Designing an antibody Fv against a Bacillaceae cytoplasmic protein

The surface covered by the binder was built mostly from loops, with helical segments near both ends of the target, a cytoplasmic protein from Bacillaceae. It offered exposed aromatic rings, several acidic side chains, accessible backbone and a prominent arginine. All structures and binding effects described here were calculated, and only experiments could confirm them.

Target sequence: MENHVKKAHRFSLNNRKDLEKDTICGCFYCLKIFSPVEITEWWDNEDTAVCPHCGIDSVIGESSGFPITKMFLKEMHKERF

Starting Fv: VH: QVQLVESGPEMRKPGESLKISCKTSGYISRKLYIAWVRQLPGKGLQWMGIINLSNSDKRYHPSVQGHVTMSTDSSLTTAYLQWSSLKASDTGIYYCARALLMRGGTTLIESWGQGTLVTVSS VL: DIQLTQSPDSLAVSLGERATINCKSSQSLLDSKTGKNALAWYQHKSGQPPKLLFFWASNRESGVSDRFSGSGSGTDFTLTIDNLQAEDVALYYCQHYYDDIYNFGQGTKLEIK

In silico complex, binder last:
Amino acid sequence: MENHVKKAHRFSLNNRKDLEKDTICGCFYCLKIFSPVEITEWWDNEDTAVCPHCGIDSVIGESSGFPITKMFLKEMHKERF
Amino acid sequence: QVQLVESGPEMRKPGESLKISCKTSGYISRKLYIAWVRQLPGKGLQWMGIINLSNSDKRYHPSVQGHVTMSTDSSLTTAYLQWSSLKASDTGIYYCARALLMRGGTTLIESWGQGTLVTVSS
Amino acid sequence: DIQLTQSPDSLAVSLGERATINCKSSQSLLDSKTGKNALAWYQHKSGQPPKLLFFWASNRESGVSDRFSGSGSGTDFTLTIDNLQAEDVALYYCQHYYDDIYNFGQGTKLEIK
């Protein structure tokens, strides 16, 4: 349980294929929850999502298996930032 | 959460060398940037430069170019700021800060170390 | 390089009132491709490291009170503090991150009247 948040961050890297199949994602920097179709910029050879709201590569999608909720995103924020 | 811990206060005479450190701890991104910002007596904050810890790419403010050197350790978790020859006018507080890579390729200072007091006097 | 000039250099505001701090850039900070202004605001209290308040001019950093707001575009930016509290006494700085050299403004000292 407590290690759950630490394991989630790797799903914010090289996540394009997964996000293209997802209907919901969230940013664990600015805590916004949104549709992956809003993503217009990708890093790491066009494979890592950049948040369209805050401009940071901190996006996680539902296919990660982690809950896309403000509570969980806030916990990821505390761990990473 | 990420922590930035700077080395302790330093006392030097003009002409002496100095190397101060900024150790990062907690969860660290592979896109880790450290900025150095100083506050001289009676002045505001002055951006000195930034280093990408992962590849040692760096930029200096022109006012300190050639006077200071930024570097990192082999573990890529500690940033250094060093002088080969200090001046009295270098007296001040030196902050290291974590900077985040932003859309468009710029960087944003997100969190700060506690600062290192450097005193240079005869 | 791009210079930032803050106004006023200092101000005193009564508790519960509004404080307004301006930052003017020597050239536009607006990236026309992204529609974002590369400007941040920092609070620096005595004995503490600086704290990020806003980035992209108006994006509030996590943990910053909703009494604070950032606004402006191009060359003119404003930090506003509503319902001023004693804990808001600090130096306030704008900083740009538009090009290669990320200058701060000179700072604005905020005090309780």

Binder residues carry H: for the heavy chain or L: for the light chain, and target residues have no prefix. Numbering is sequential along each chain. Each mutant was made from and compared with the baseline, the best design up to that point.

1. H:Ser29, a CDR-H1 residue hydrogen-bonded to Arg80, was changed to Tyr. Computed binding stayed about level. The tyrosine bonded to Asp57 instead, while H:Tyr27 lost its hold on His9 and L:Asn59 its bond to the His53 backbone. The gain and losses may have cancelled, and the baseline stood.

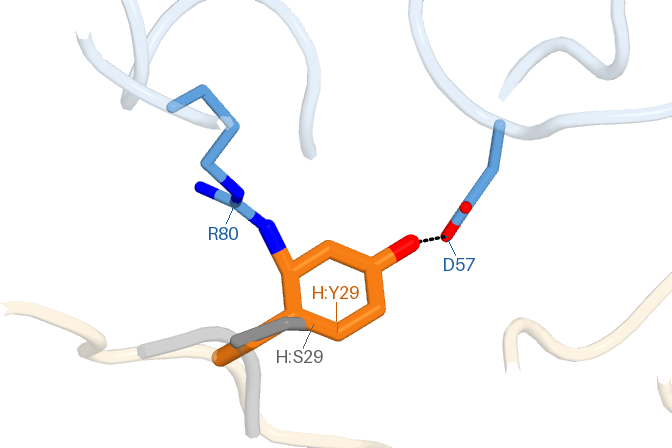
H:Ser29 to Tyr with Asp57 and Arg80; in close-ups the old side chain is gray, the new one orange and target residues blue. Only one of the repeated predictions is pictured each time, with dashes for its possible hydrogen bonds; the discussion ignores those that don't recur across predictions.

2. In CDR-H3, H:Glu110 lay against Tyr29, and the edit was H:Glu110 to Arg. This was predicted to diminish binding greatly. The model could not place the mutant reliably, so contacts offered no explanation, although the charge reversal was a plausible cause.

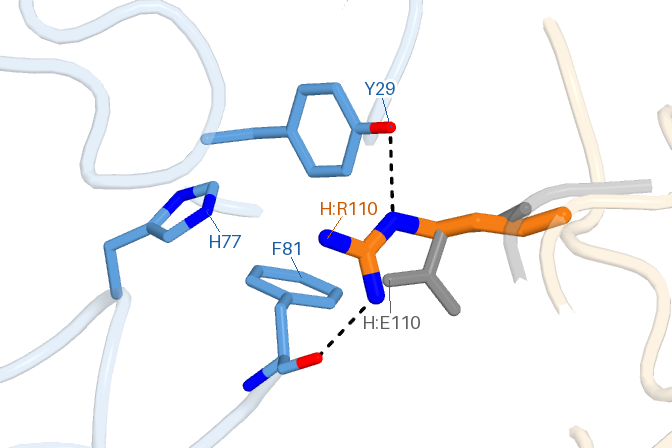
H:Glu110 to Arg, with Tyr29, His77 and Phe81.

3. The edit H:Met102 to Phe replaced a flexible CDR-H3 side chain resting on Ile56. The mutant was far inferior by the score. The ring touched Gly55 and Ile56, and H:Leu100 also reached Ile56, but H:Tyr27 lost its bond to His9 and L:Glu61 its packing on Tyr29. A rigid ring here may have shifted the wider interface.

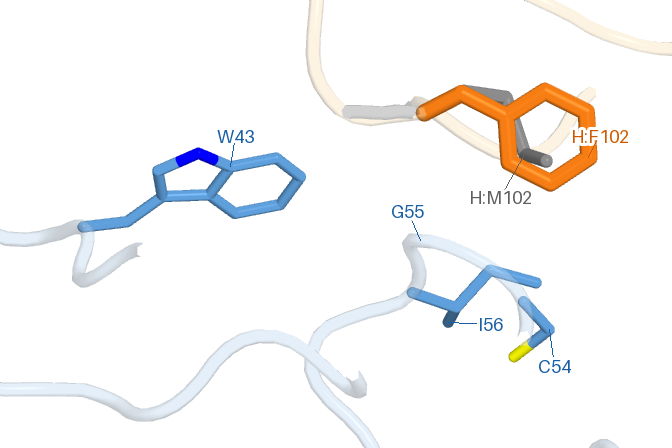
H:Met102 to Phe, with Trp43, Cys54, Gly55 and Ile56.

4. H:Leu101, which leaned on Trp43 from CDR-H3, became Arg. Predicted binding hardly moved, and leucine stayed. Arginine also lay on Trp43, probably because its long chain and flat guanidinium can both cover an indole ring.

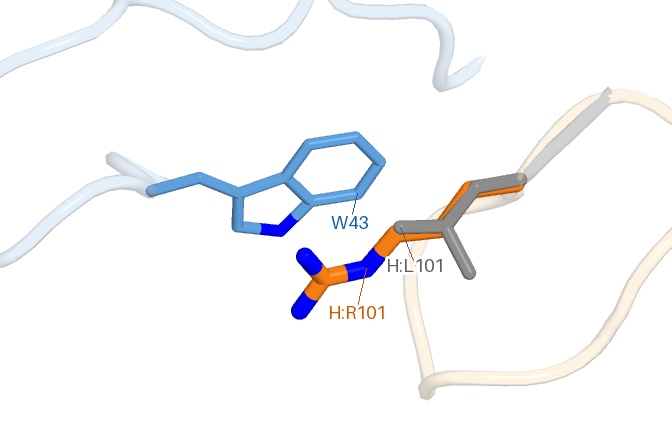
H:Leu101 to Arg, with Trp43.

5. The same Trp43 contact was probed by H:Leu101 to Val. Computed binding went down. Valine still touched the ring, and H:Arg98 gained a hydrogen bond to the Phe81 backbone. The contacts did not explain the decline, but a shorter side chain branched at its beta carbon may have covered the ring less well.

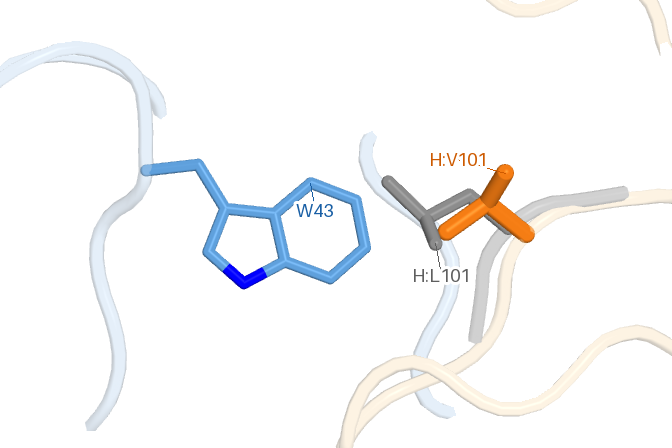
H:Leu101 to Val, with Trp43.

6. At the base of CDR-H3, H:Arg98 bonded to the Arg80 backbone and packed against Phe81. It was changed to Lys, which was neutral by the score and was not kept. Lysine only grazed these residues, suggesting that the arginine's contacts contributed little net benefit.

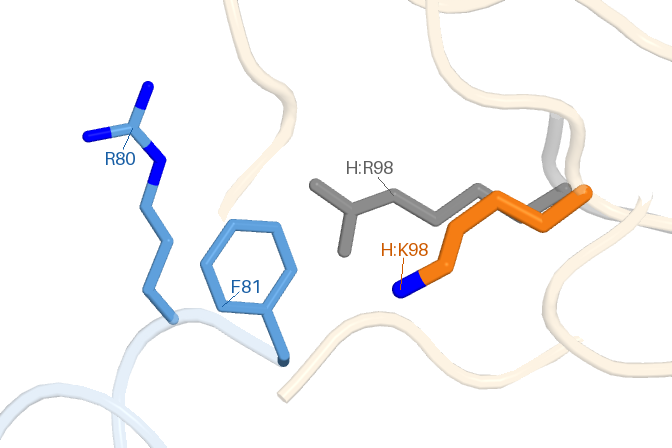
H:Arg98 to Lys, with Arg80 and Phe81.

7. H:Glu110 to Arg, beside Tyr29, was combined with L:Ser62 to Tyr, at a CDR-L2 position touching His77. The mutant was expected to be a weaker binder. The arginine packed on Tyr29 and Phe81 and hydrogen-bonded to His77 and the Phe81 backbone, while the tyrosine covered Leu31 and His77. The decline was milder than with the arginine alone, so the tyrosine may have partly offset it.

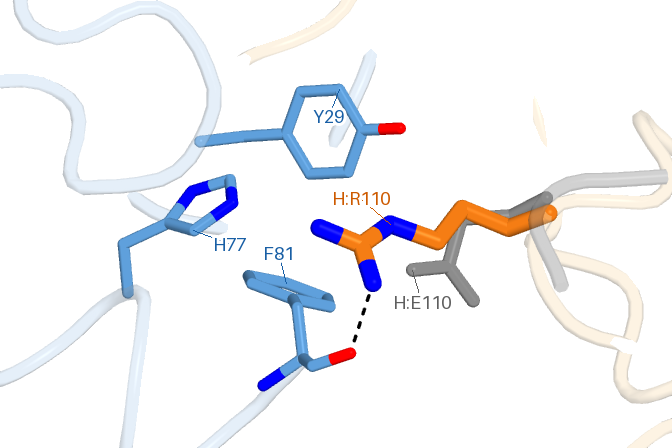
H:Glu110 to Arg in the double mutant, with Tyr29, His77 and Phe81.

8. H:Tyr27 in CDR-H1 both packed against and hydrogen-bonded to His9 and Arg80. H:Tyr27 to Val was paired with H:Leu101 to Ile, over Trp43. Together they were computed to be unfavorable. H:Val27 made no lasting contact with the target, whereas H:Ile101 stayed on Trp43. Either the lost reach at H:27 or beta branching at H:101 could have been responsible.

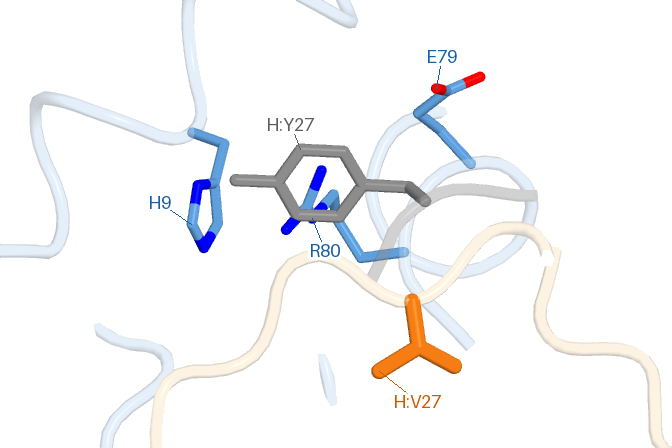
H:Tyr27 to Val, with His9, Glu79 and Arg80.

9. H:Tyr27 to Leu, facing His9 and Arg80, accompanied H:Arg103 to Trp. This CDR-H3 arginine had bonded to Thr40, formed a salt bridge with Glu41 and packed on Glu41 and Gly55. Computed binding was essentially unchanged, and neither edit was retained. Leucine touched only Arg80. Tryptophan covered Glu41, Pro52 and Gly55 and preserved the backbone-to-backbone bond with Gly55, so packing may have replaced the lost polar contacts.

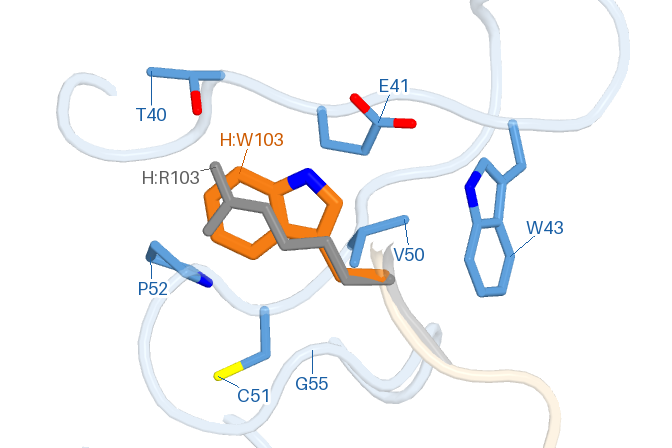
H:Arg103 to Trp, with Thr40, Glu41, Pro52 and Gly55 among the target residues drawn.

10. H:Leu100 in CDR-H3, which spanned Tyr29 and Phe81, was shortened to Val. The result was inferior by the score. Valine retained only Phe81 and was probably too short to bridge the rings.

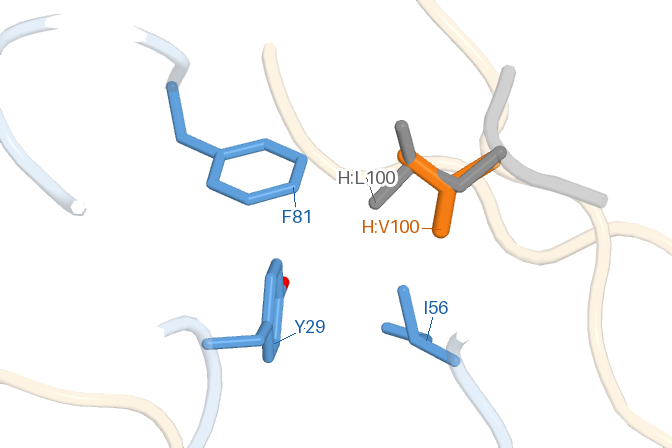
H:Leu100 to Val, with Tyr29, Ile56 and Phe81.

11. H:Lys31 in CDR-H1 lay on Trp43 and formed salt bridges with Asp44 and Asp57. The edit H:Lys31 to Arg was predicted to boost binding, and this mutant became the baseline. Arginine kept those interactions and added packing on Asp57, although H:Tyr27 lost its bond to His9. The broad guanidinium probably suited a site with carboxylates beside an aromatic ring.

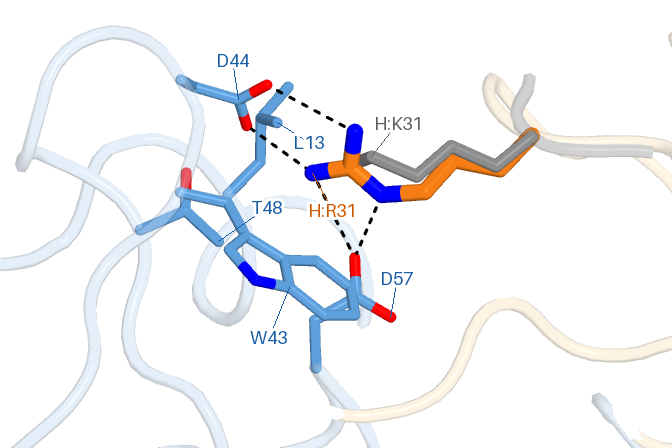
H:Lys31 to Arg, with Leu13, Trp43, Asp44, Thr48 and Asp57.

12. Next in CDR-H1, H:Leu32 had no stable partner on the target. With H:Leu32 to Asp, computed binding went up, and the edit joined H:Arg31 in the baseline. The aspartate formed a salt bridge with Arg80, which apparently outweighed the loss of packing between H:Arg30 and Leu13.

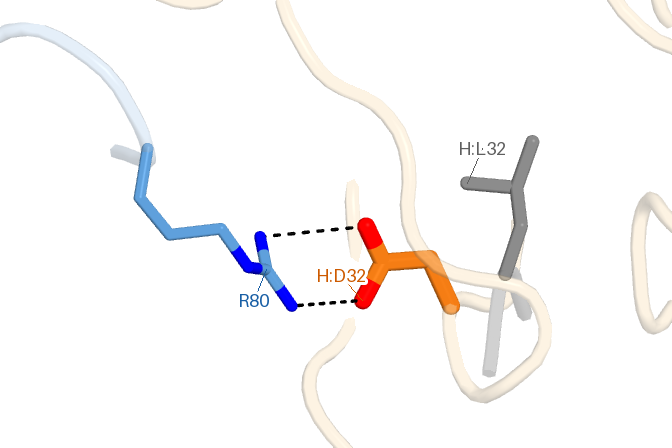
H:Leu32 to Asp, with Arg80.

13. H:Met102 to Leu, on Ile56, was made together with L:Ser62 to Leu, where the serine now only brushed His77. This mutant was expected to be a stronger binder, and both edits were carried forward. H:Leu102 remained on Ile56 and L:Leu62 covered Leu31 and His77, while H:Arg31 lost its packing on Asp57. Better nonpolar coverage was a likely reason, but neither edit was tested alone.

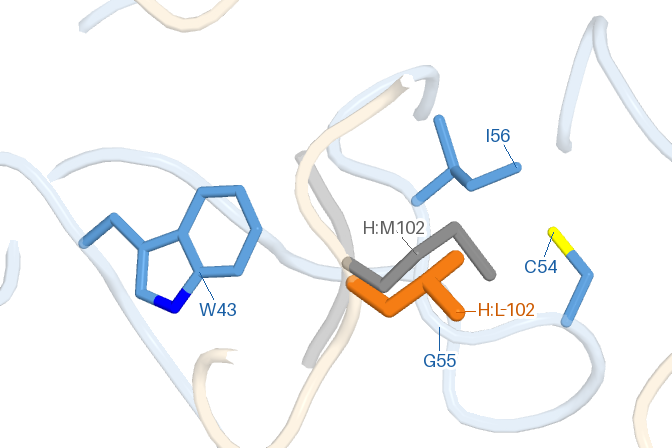
H:Met102 to Leu, with Trp43, Cys54, Gly55 and Ile56.

14. H:Glu110, still against Tyr29, was changed to Phe. The mutant tied with the baseline by the score and was set aside. The ring touched Tyr29 and Phe81, and H:Arg31 regained its packing on Asp57. A negative charge thus seemed dispensable here, and the earlier penalty more likely came from arginine itself.

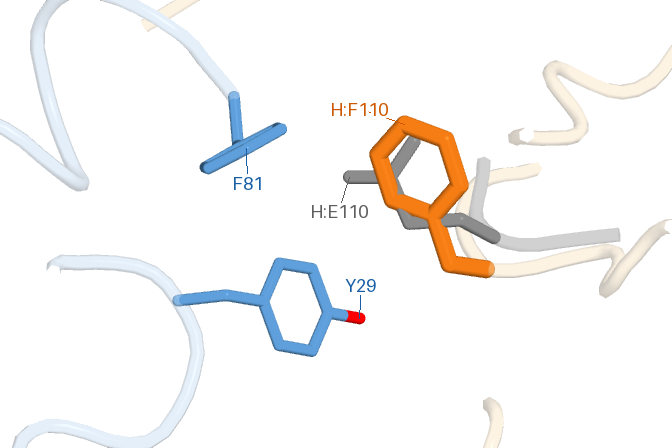
H:Glu110 to Phe, with Tyr29 and Phe81.

15. H:Tyr27 to Trp and H:Leu101 to Tyr enlarged the side chains resting on His9 and Arg80 and on Trp43, respectively. Predicted binding was about the same, and the baseline remained. Both kept their partners and tryptophan also reached Lys6, but H:Arg98 lost a bond to the Phe81 backbone. These sites appeared to accept large rings without rewarding them.

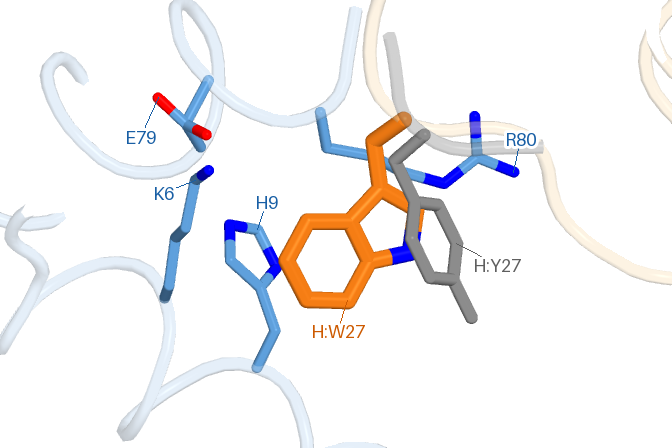
H:Tyr27 to Trp, with Lys6, His9, Glu79 and Arg80.

16. H:Leu100, the bridge between Tyr29 and Phe81, became Trp. Computed binding went down sharply. Tryptophan touched both rings and H:Arg31 packed on Asp57 again, but the H:Arg98 bond to the Phe81 backbone disappeared. That bond was also lost in the previous mutant without penalty, so crowding by the indole seemed the likelier cause.

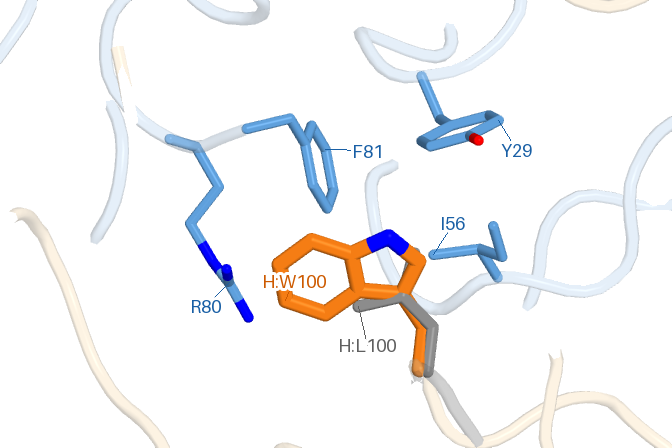
H:Leu100 to Trp, with Tyr29, Ile56, Arg80 and Phe81.

17. H:Tyr27 to Trp, against His9 and Arg80, was paired with H:Asp32 to Glu, which lengthened the salt-bridge partner of Arg80. No clear change in binding was predicted, and neither edit was adopted. Both residues kept the same partners, suggesting that either acid could serve Arg80.

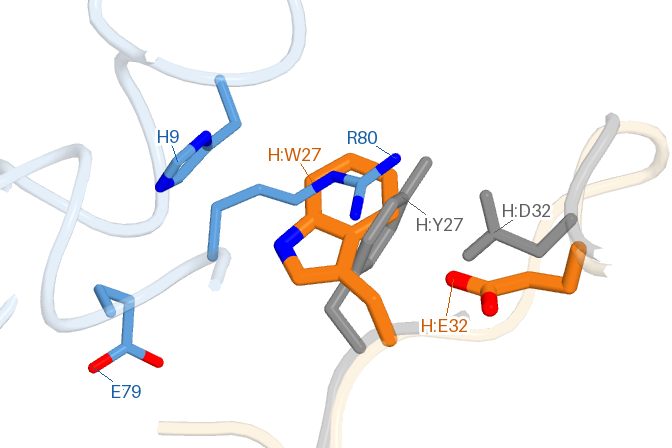
H:Tyr27 to Trp and H:Asp32 to Glu, with His9, Glu79 and Arg80.

18. H:Tyr27 to Trp was made alone, again over His9 and Arg80. Computed binding held roughly steady, so tyrosine stayed. The indole also reached Lys6 and Glu79, but this wider contact apparently added little.

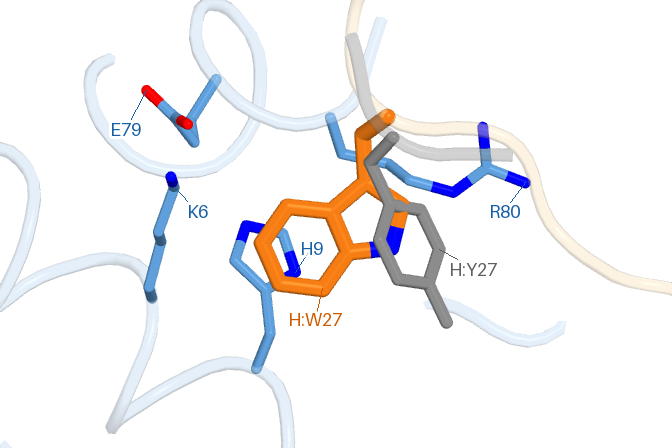
H:Tyr27 to Trp, with Lys6, His9, Glu79 and Arg80.

The best design was mutant 13, which carried H:Lys31 to Arg, H:Leu32 to Asp, H:Met102 to Leu and L:Ser62 to Leu. It was far superior to the starting Fv by the score, and its interface was predicted with confidence.

Final Fv: VH: QVQLVESGPEMRKPGESLKISCKTSGYISRRDYIAWVRQLPGKGLQWMGIINLSNSDKRYHPSVQGHVTMSTDSSLTTAYLQWSSLKASDTGIYYCARALLLRGGTTLIESWGQGTLVTVSS VL: DIQLTQSPDSLAVSLGERATINCKSSQSLLDSKTGKNALAWYQHKSGQPPKLLFFWASNRELGVSDRFSGSGSGTDFTLTIDNLQAEDVALYYCQHYYDDIYNFGQGTKLEIK

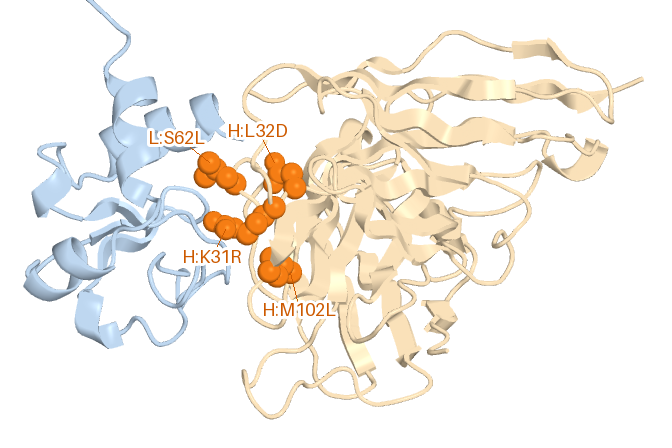
The whole final complex, with the target pale blue, the binder pale orange and side chains that differ from the start as orange spheres.

The predictions favored matched charges in CDR-H1: arginine at H:31 for Trp43, Asp44 and Asp57, and an acid at H:32 for Arg80. They also favored medium-sized nonpolar side chains, with leucine at H:100 between Tyr29 and Phe81 and, judged as a pair, leucines at H:102 on Ile56 and L:62 on Leu31 and His77.

H:27, H:101 and H:103 were more permissive, although some variants were tested only in pairs. H:27 seemed to need enough length to reach Arg80, H:101 accepted leucine, arginine or tyrosine on Trp43, and H:103 took arginine or tryptophan beside Glu41 and Gly55. The light chain supplied untested contacts, with L:Lys36, L:Trp56 and L:Asn59 bonding to the backbone of His53 or Cys54, and L:Phe55 and L:Glu61 lying against Tyr29.

The predictions argued against valine or tryptophan at H:100, valine at H:101, phenylalanine at H:102 and arginine at H:110. Overall, they favored side chains matched to each site in size and charge over those that simply touched more of the target.